Side-chain changes in a minibinder against Schistosoma threonine--tRNA ligase

The starting design is an 88-residue minibinder that lays two helices against part of Schistosoma threonine--tRNA ligase.

Target: ASNHQCGLAVALNEKSLPPPPEFIKHREELWNKLKREYDGFVASQPRSPVQITLPDGTIVDGKAWETTPMEVAKNISKTLAEHAVIAKVNGELWDLLRPFEKNSSLEIYNFDHKDGRLFSV

Starting design: MKLKEIIRYIFIKPFLKRLKKKAKKIPKKHFKIIYEILKEKFGEERIPYYDPEKGVIIFYDFEDNLYVLKYNKKKKKTEFYKVKNEKN

Backbone model:
């Protein structure tokens, strides 16, 4: 899985690619296990009140381990929710469906070519 | 596994689903930030090719799938597709 694939894959429509790394073979079983463990952990957490601060200073009320960046995006606008790709929570990359854990700042990133903007609130 | 590693691992599928949904609207100039996100999620060793000038990123997910994200200059659209793993 080295230099061979890079030369072939340079958007020149190469169809033959090297095999994936060996360590990938059992990841689906691991994913299912870890997903179940995470969901169980989240389900056991108290739903404490949290405040989510947007870039303009607006504060959105939510609940720890329940409210997600996607939910906040939907409440701001349907367009933002539709175009969102990922968030930053307290400066860290944060998946849209991952619940907040504590009081947080939130930035939502989208890539809307039609608007020409990288980021939007 | 540590909680942070578990979170990184389990949210891959939702992220890739969103990326596929929005790919057509990704301008070439944003490929750098997408590369940085993919590097954090998968590690640089899973991204065998990255060319921001042409707008191409090629990477593996954790389930042996190989993906191409590339800017199609003729269509002026970014394309995201999974490559069928056709061995020998």
């Amino acid at each position: 899985a080295s230099n061979h694939q890079c030369g072939l894959a340079v958007a020149l429509n190469e169809k033959s690619l090297p095999p994936p790394p060996e360590f990938i073979k059992h990841r689906e079983e691991l994913w299912n296990k870890l997903k179940r463990e995470y969901d169980g952990f989240v389900a056991s957490q108290p739903r404490s009140p949290v405040q989510i601060t947007l870039p303009d200073g607006t504060i959105v009320d939510g609940k720890a381990w329940e409210t997600t960046p996607m939910e906040v995006a939907k409440n701001i606008s349907k367009t933002l929710a539709e175009h969102a790709v990922i968030a930053k929570v307290n400066g860290e990359l944060w998946d849209l469906l991952r619940p907040f854990e504590k009081n947080s700042s939130l930035e939502i990133y989208n890539f809307d070519h039609k608007d020409g903007r990288l980021f939007s609130v | 596994m540590k909680l942070k590693e578990i979170i990184r691992y389990i949210f891959i599928k939702p992220f890739l689903k969103r990326l596929k949904k929005k790919a057509k609207k990704i301008p070439k100039k944003h490929f750098k930030i997408i590369y940085e996100i993919l590097k954090e999620k998968f590690g640089e060793e899973r991204i065998p090719y990255y060319d921001p000038e042409k707008g191409v990123i090629i990477f593996y997910d954790f389930e042996d799938n190989l993906y191409v994200l590339k800017y199609n200059k003729k269509k002026k659209k970014t394309e995201f597709y999974k490559v069928k793993n056709e061995k020998n």

The binder's first helix runs from target Trp31, Leu34 and Tyr38 to target His83 and Val85. Its second helix covers target Ile86, Leu93 and Phe111. All structures and outcomes here are model predictions, and experiments might show something different.

Each mutant is made from and compared with the reference, the best design so far. Residues are the binder's unless marked as the target's.

Problem: What does D64E, in the third strand, do?

Solution: It is predicted to be neutral. Asp64 grazes target Pro20, and the longer Glu64 grazes target Ile24 as the binder shifts. Neither acid finds a firm partner.

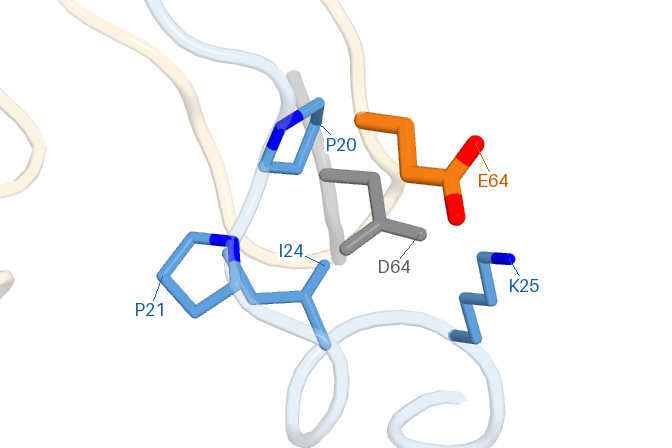
D64E near target Pro20 and Ile24, with the old side chain gray, the new one orange and target residues blue. Each close-up shows one of several predicted models, with close polar atoms joined by dashes; some don't hold up in repeat predictions, and the text doesn't count them.

Problem: How does P48L+K87Y, in the first strand and a loop, compare?

Solution: The pair is predicted to be tolerated, without gain. Neither position holds a steady target contact before or after.

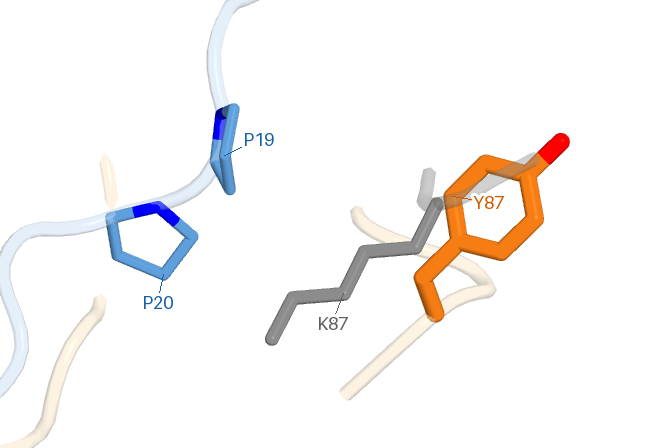
K87Y with target Pro19 and Pro20.

Problem: What follows from K22R in the first helix?

Solution: The predicted effect is positive, and this mutant becomes the reference. Lys22 hydrogen-bonds to the backbone of target Glu82. Arg22 keeps the packing against target His83 and Val85, hydrogen-bonds to that histidine instead, and adds a salt bridge to target Asp112. Its broad guanidinium group may bridge these partners, though second-helix contacts also rearrange.

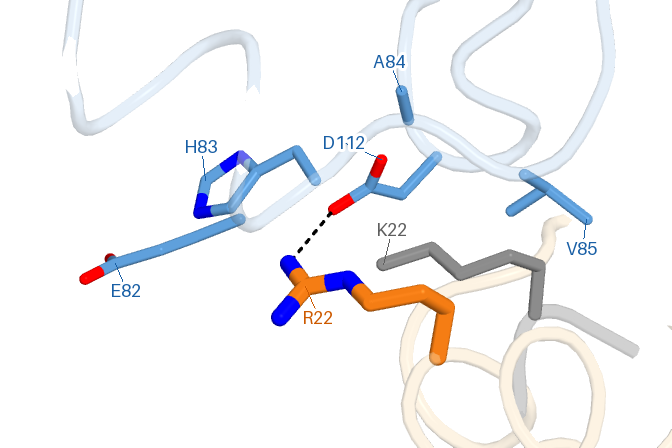
K22R with target Glu82, His83, Val85 and Asp112.

Problem: How does I34V+E63L, in the second helix and a loop, fare?

Solution: It matches the reference in silico and is not kept. The smaller Val34 still meets target Phe111. Leu63 rests against target Arg27, which Glu63 only brushes, but no net benefit follows.

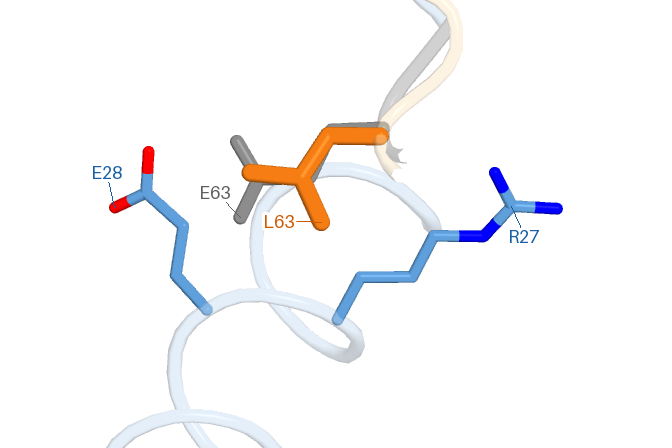
E63L with target Arg27 and Glu28.

Problem: What does Y9F do in the first helix?

Solution: Predicted affinity hardly changes. Both rings lie against target Trp31 and Leu34, so the hydroxyl seems dispensable.

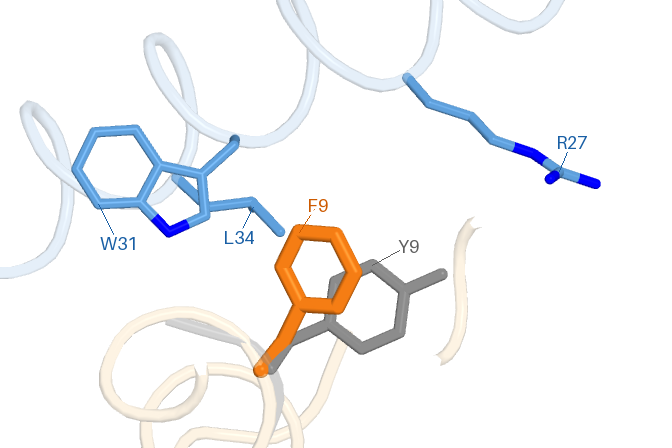
Y9F with target Arg27, Trp31 and Leu34.

Problem: What comes of I26L+K41E, in a loop and the second helix?

Solution: The pair is expected to hurt. Leu26 preserves the contact with target Phe111, but Glu41 loses Lys41's salt bridge to target Asp95 and finds no replacement. An acid may be unwelcome near that aspartate, although neither change is tested alone.

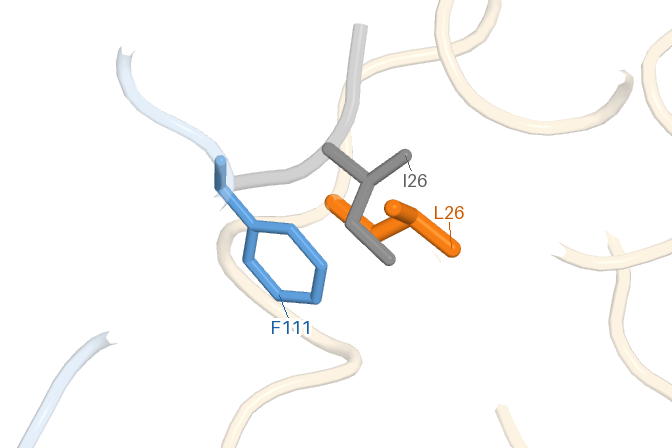
I26L with target Phe111.

Problem: How does E5D+R22K, both in the first helix, compare?

Solution: This mutant underperforms in silico. Position 5 has no steady contact either way. Lys22 gives up arginine's hydrogen bond, packing and salt bridge, and only skims target Glu82. Undoing the earlier gain is the likely cause.

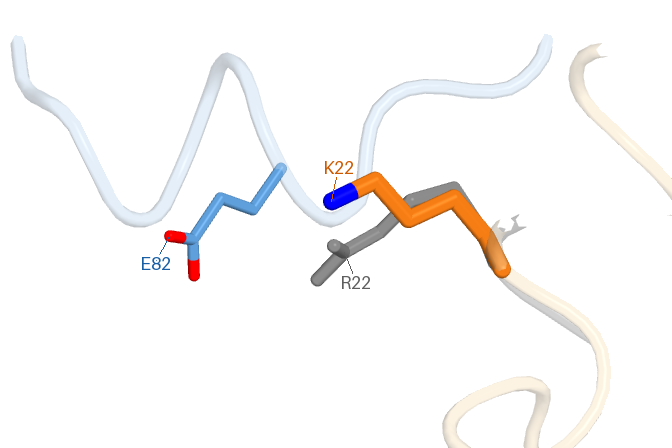
R22K with target Glu82.

Problem: What happens with L3W+Y9W in the first helix?

Solution: It is expected to reduce affinity. Trp3 adds target Glu37 to leucine's partners, target Tyr38 and Phe41. Trp9 keeps target Trp31 but trades target Leu34 for target Phe23, and Met1 also leaves that leucine. The bulkier rings may unseat this end of the helix.

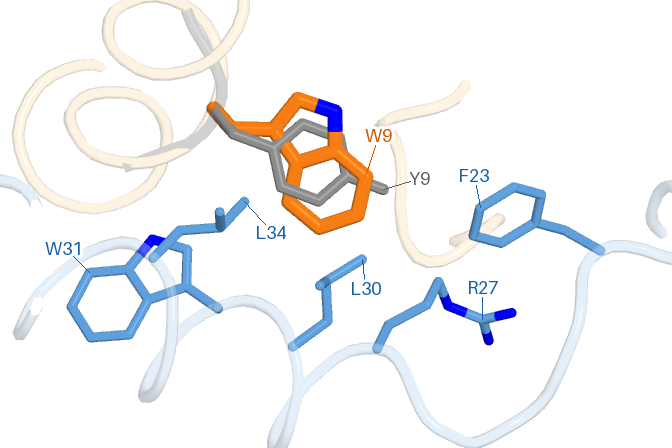
Y9W with target Phe23, Trp31 and Leu34.

Problem: What is the effect of R18M in the first helix?

Solution: The predicted effect is negative. Arg18 hydrogen-bonds to the backbone of target Ala81 and Ala84 and leans on target Leu96. Met18 merely packs against target Val85. Its side chain cannot donate hydrogen bonds, which probably explains the loss.

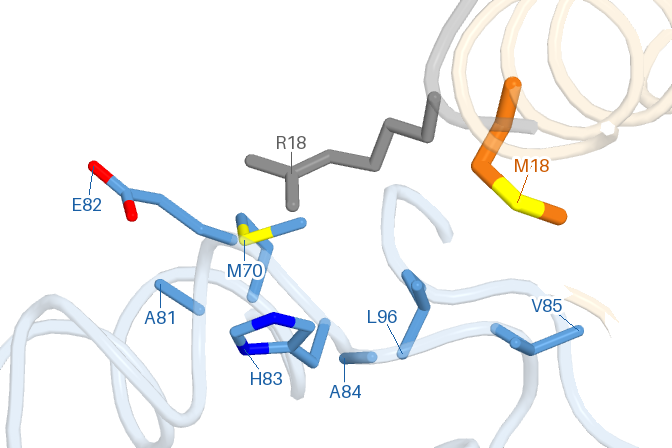
R18M with target Ala81, Ala84, Val85 and Leu96.

Problem: How does Y9K+R22K fare in the first helix?

Solution: The combination is predicted to be damaging. Lys9 keeps target Leu34 but loses target Trp31. Lys22 returns to the backbone of target Glu82 and lacks the salt bridge to target Asp112. Either change could contribute.

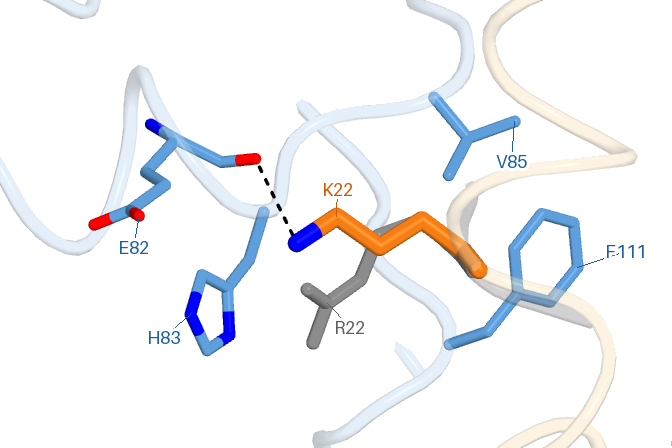
R22K with target Glu82, His83 and Val85.

Problem: What does Y9F+K41H, one change in each helix, do?

Solution: It is expected to hurt. Phe9 adds contacts with target Arg27 and Leu30, while His41 loses the bridge to target Asp95 and scarcely reaches target Ile86. Met1 and Leu3 also lose packing. Since Y9F alone is neutral, suspicion falls on K41H.

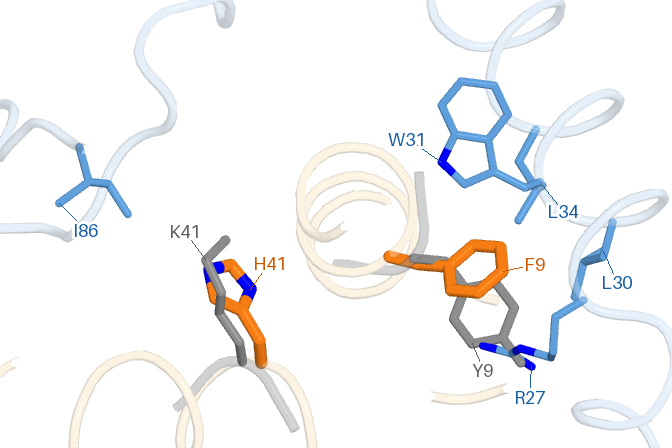
Y9F+K41H with target Arg27, Leu30, Trp31, Leu34 and Ile86.

Problem: What follows from Y9S in the first helix?

Solution: It is predicted to be tolerated, with no advantage. Ser9 makes only glancing contact with target Trp31 and Leu34, where tyrosine packs, so the ring apparently contributes little.

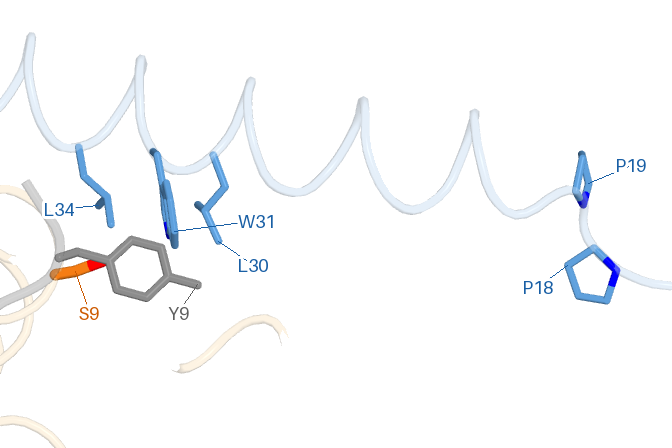
Y9S with target Trp31 and Leu34.

Problem: How does the loop change E45S compare?

Solution: The predicted effect is negligible. Neither glutamate nor serine steadily engages the target.

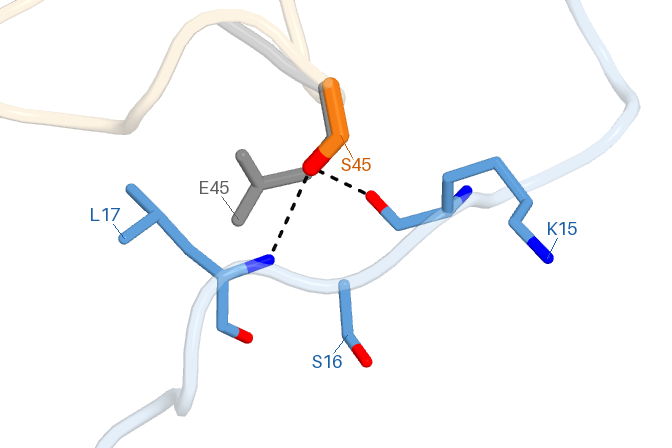
E45S with target Lys15, Ser16 and Leu17.

Problem: What does R22Q do in the first helix?

Solution: It performs about as well as the reference in silico, and Arg22 stays. Gln22 loses the salt bridge but still packs against target His83 and Val85, and hydrogen-bonds to the backbone of target Glu82. Lys25 takes over the hydrogen bond to target His83, perhaps compensating. The salt bridge therefore seems optional.

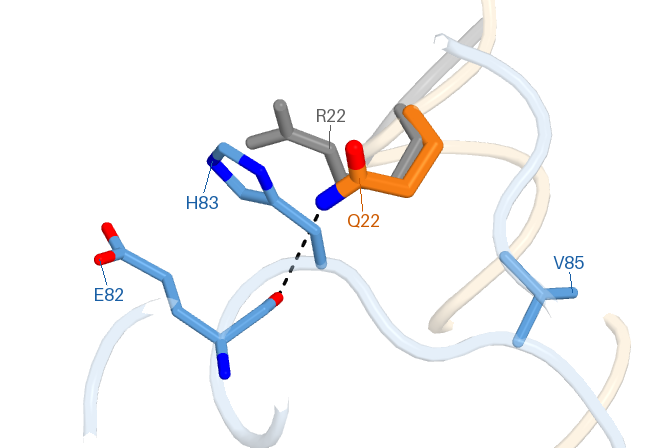
R22Q with target Glu82, His83 and Val85.

Problem: What comes of K41L+P48K, in the second helix and first strand?

Solution: The pair is expected to enhance affinity, and both changes enter the reference. Leu41 exchanges the salt bridge for packing against target Leu93, while position 48 still has no steady contact. Arg18 moves to target Asp95 and the backbone of target Val85, and Leu19 joins that valine. Arg18 makes the same new bonds in the Glu41 and His41 mutants, so leucine's hydrophobic fit is the likelier distinction, though it is not tested alone.

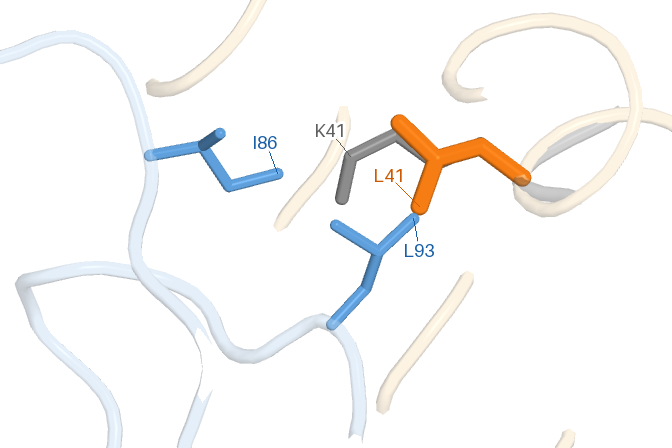
K41L with target Ile86 and Leu93.

Problem: How does G55P, in the second strand, fare?

Solution: Predicted affinity is essentially unchanged, and Gly55 stays. Neither residue holds a target contact. As the binder shifts, Leu41 gains packing and Ile33 loses some.

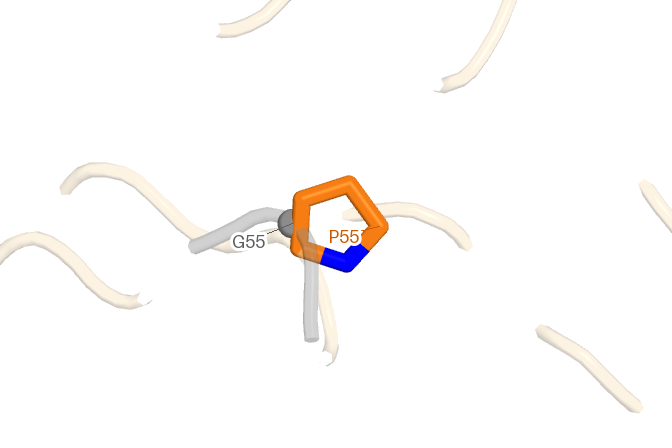
G55P, with no target residue close enough to be drawn.

Problem: What happens with L41F+K87L, in the second helix and a loop?

Solution: This mutant is predicted to be severely damaging. Phe41 keeps only a faint contact with target Leu93, and position 87 has no steady partner before or after. The rigid ring may fit poorly where leucine sits, but the contacts do not fully explain so large a loss.

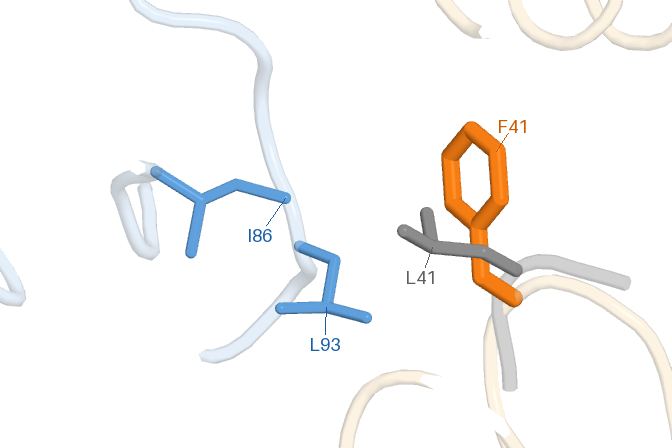
L41F with target Ile86 and Leu93.

The best design overall is K22R+K41L+P48K. It far outperforms the starting design in silico, and its interface is predicted with confidence.

Final design: MKLKEIIRYIFIKPFLKRLKKRAKKIPKKHFKIIYEILKELFGEERIKYYDPEKGVIIFYDFEDNLYVLKYNKKKKKTEFYKVKNEKN

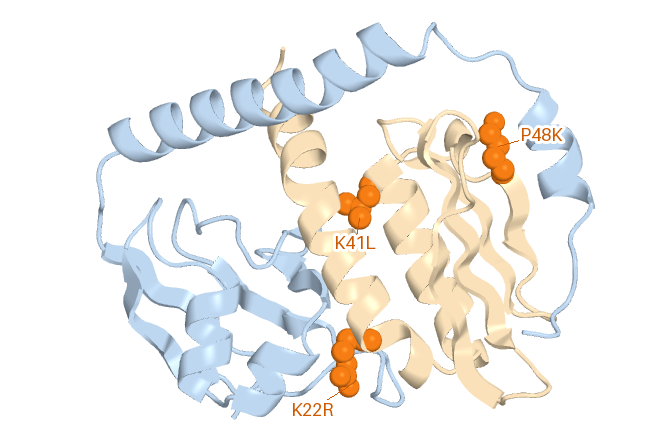
The final complex, with the target pale blue, the binder pale orange and side chains that differ from the start as orange spheres.

The predictions favor a binder with hydrophobic contacts on either side of a polar center. Leu3, Ile6, Ile7, Ile10 and Phe11 cover the patch around target Trp31, Leu34 and Tyr38. Ile26, Ile33, Ile34 and Ile37 gather around target Phe111. Most of these are never varied, so their importance is inferred from structure.

In the center, the predictions favor arginine at 18, which reaches the target's backbone and Asp95, and arginine or glutamine at 22, beside target His83 and Val85. At 41 they favor leucine against target Leu93, as tested together with Lys48. Position 9 accepts tyrosine, phenylalanine or serine, and changes at 45, 55 and 64 make little difference.

They disfavor methionine at 18 and lysine at 22. On the evidence of paired changes, glutamate, histidine or phenylalanine at 41 and tryptophans at both 3 and 9 are also best avoided.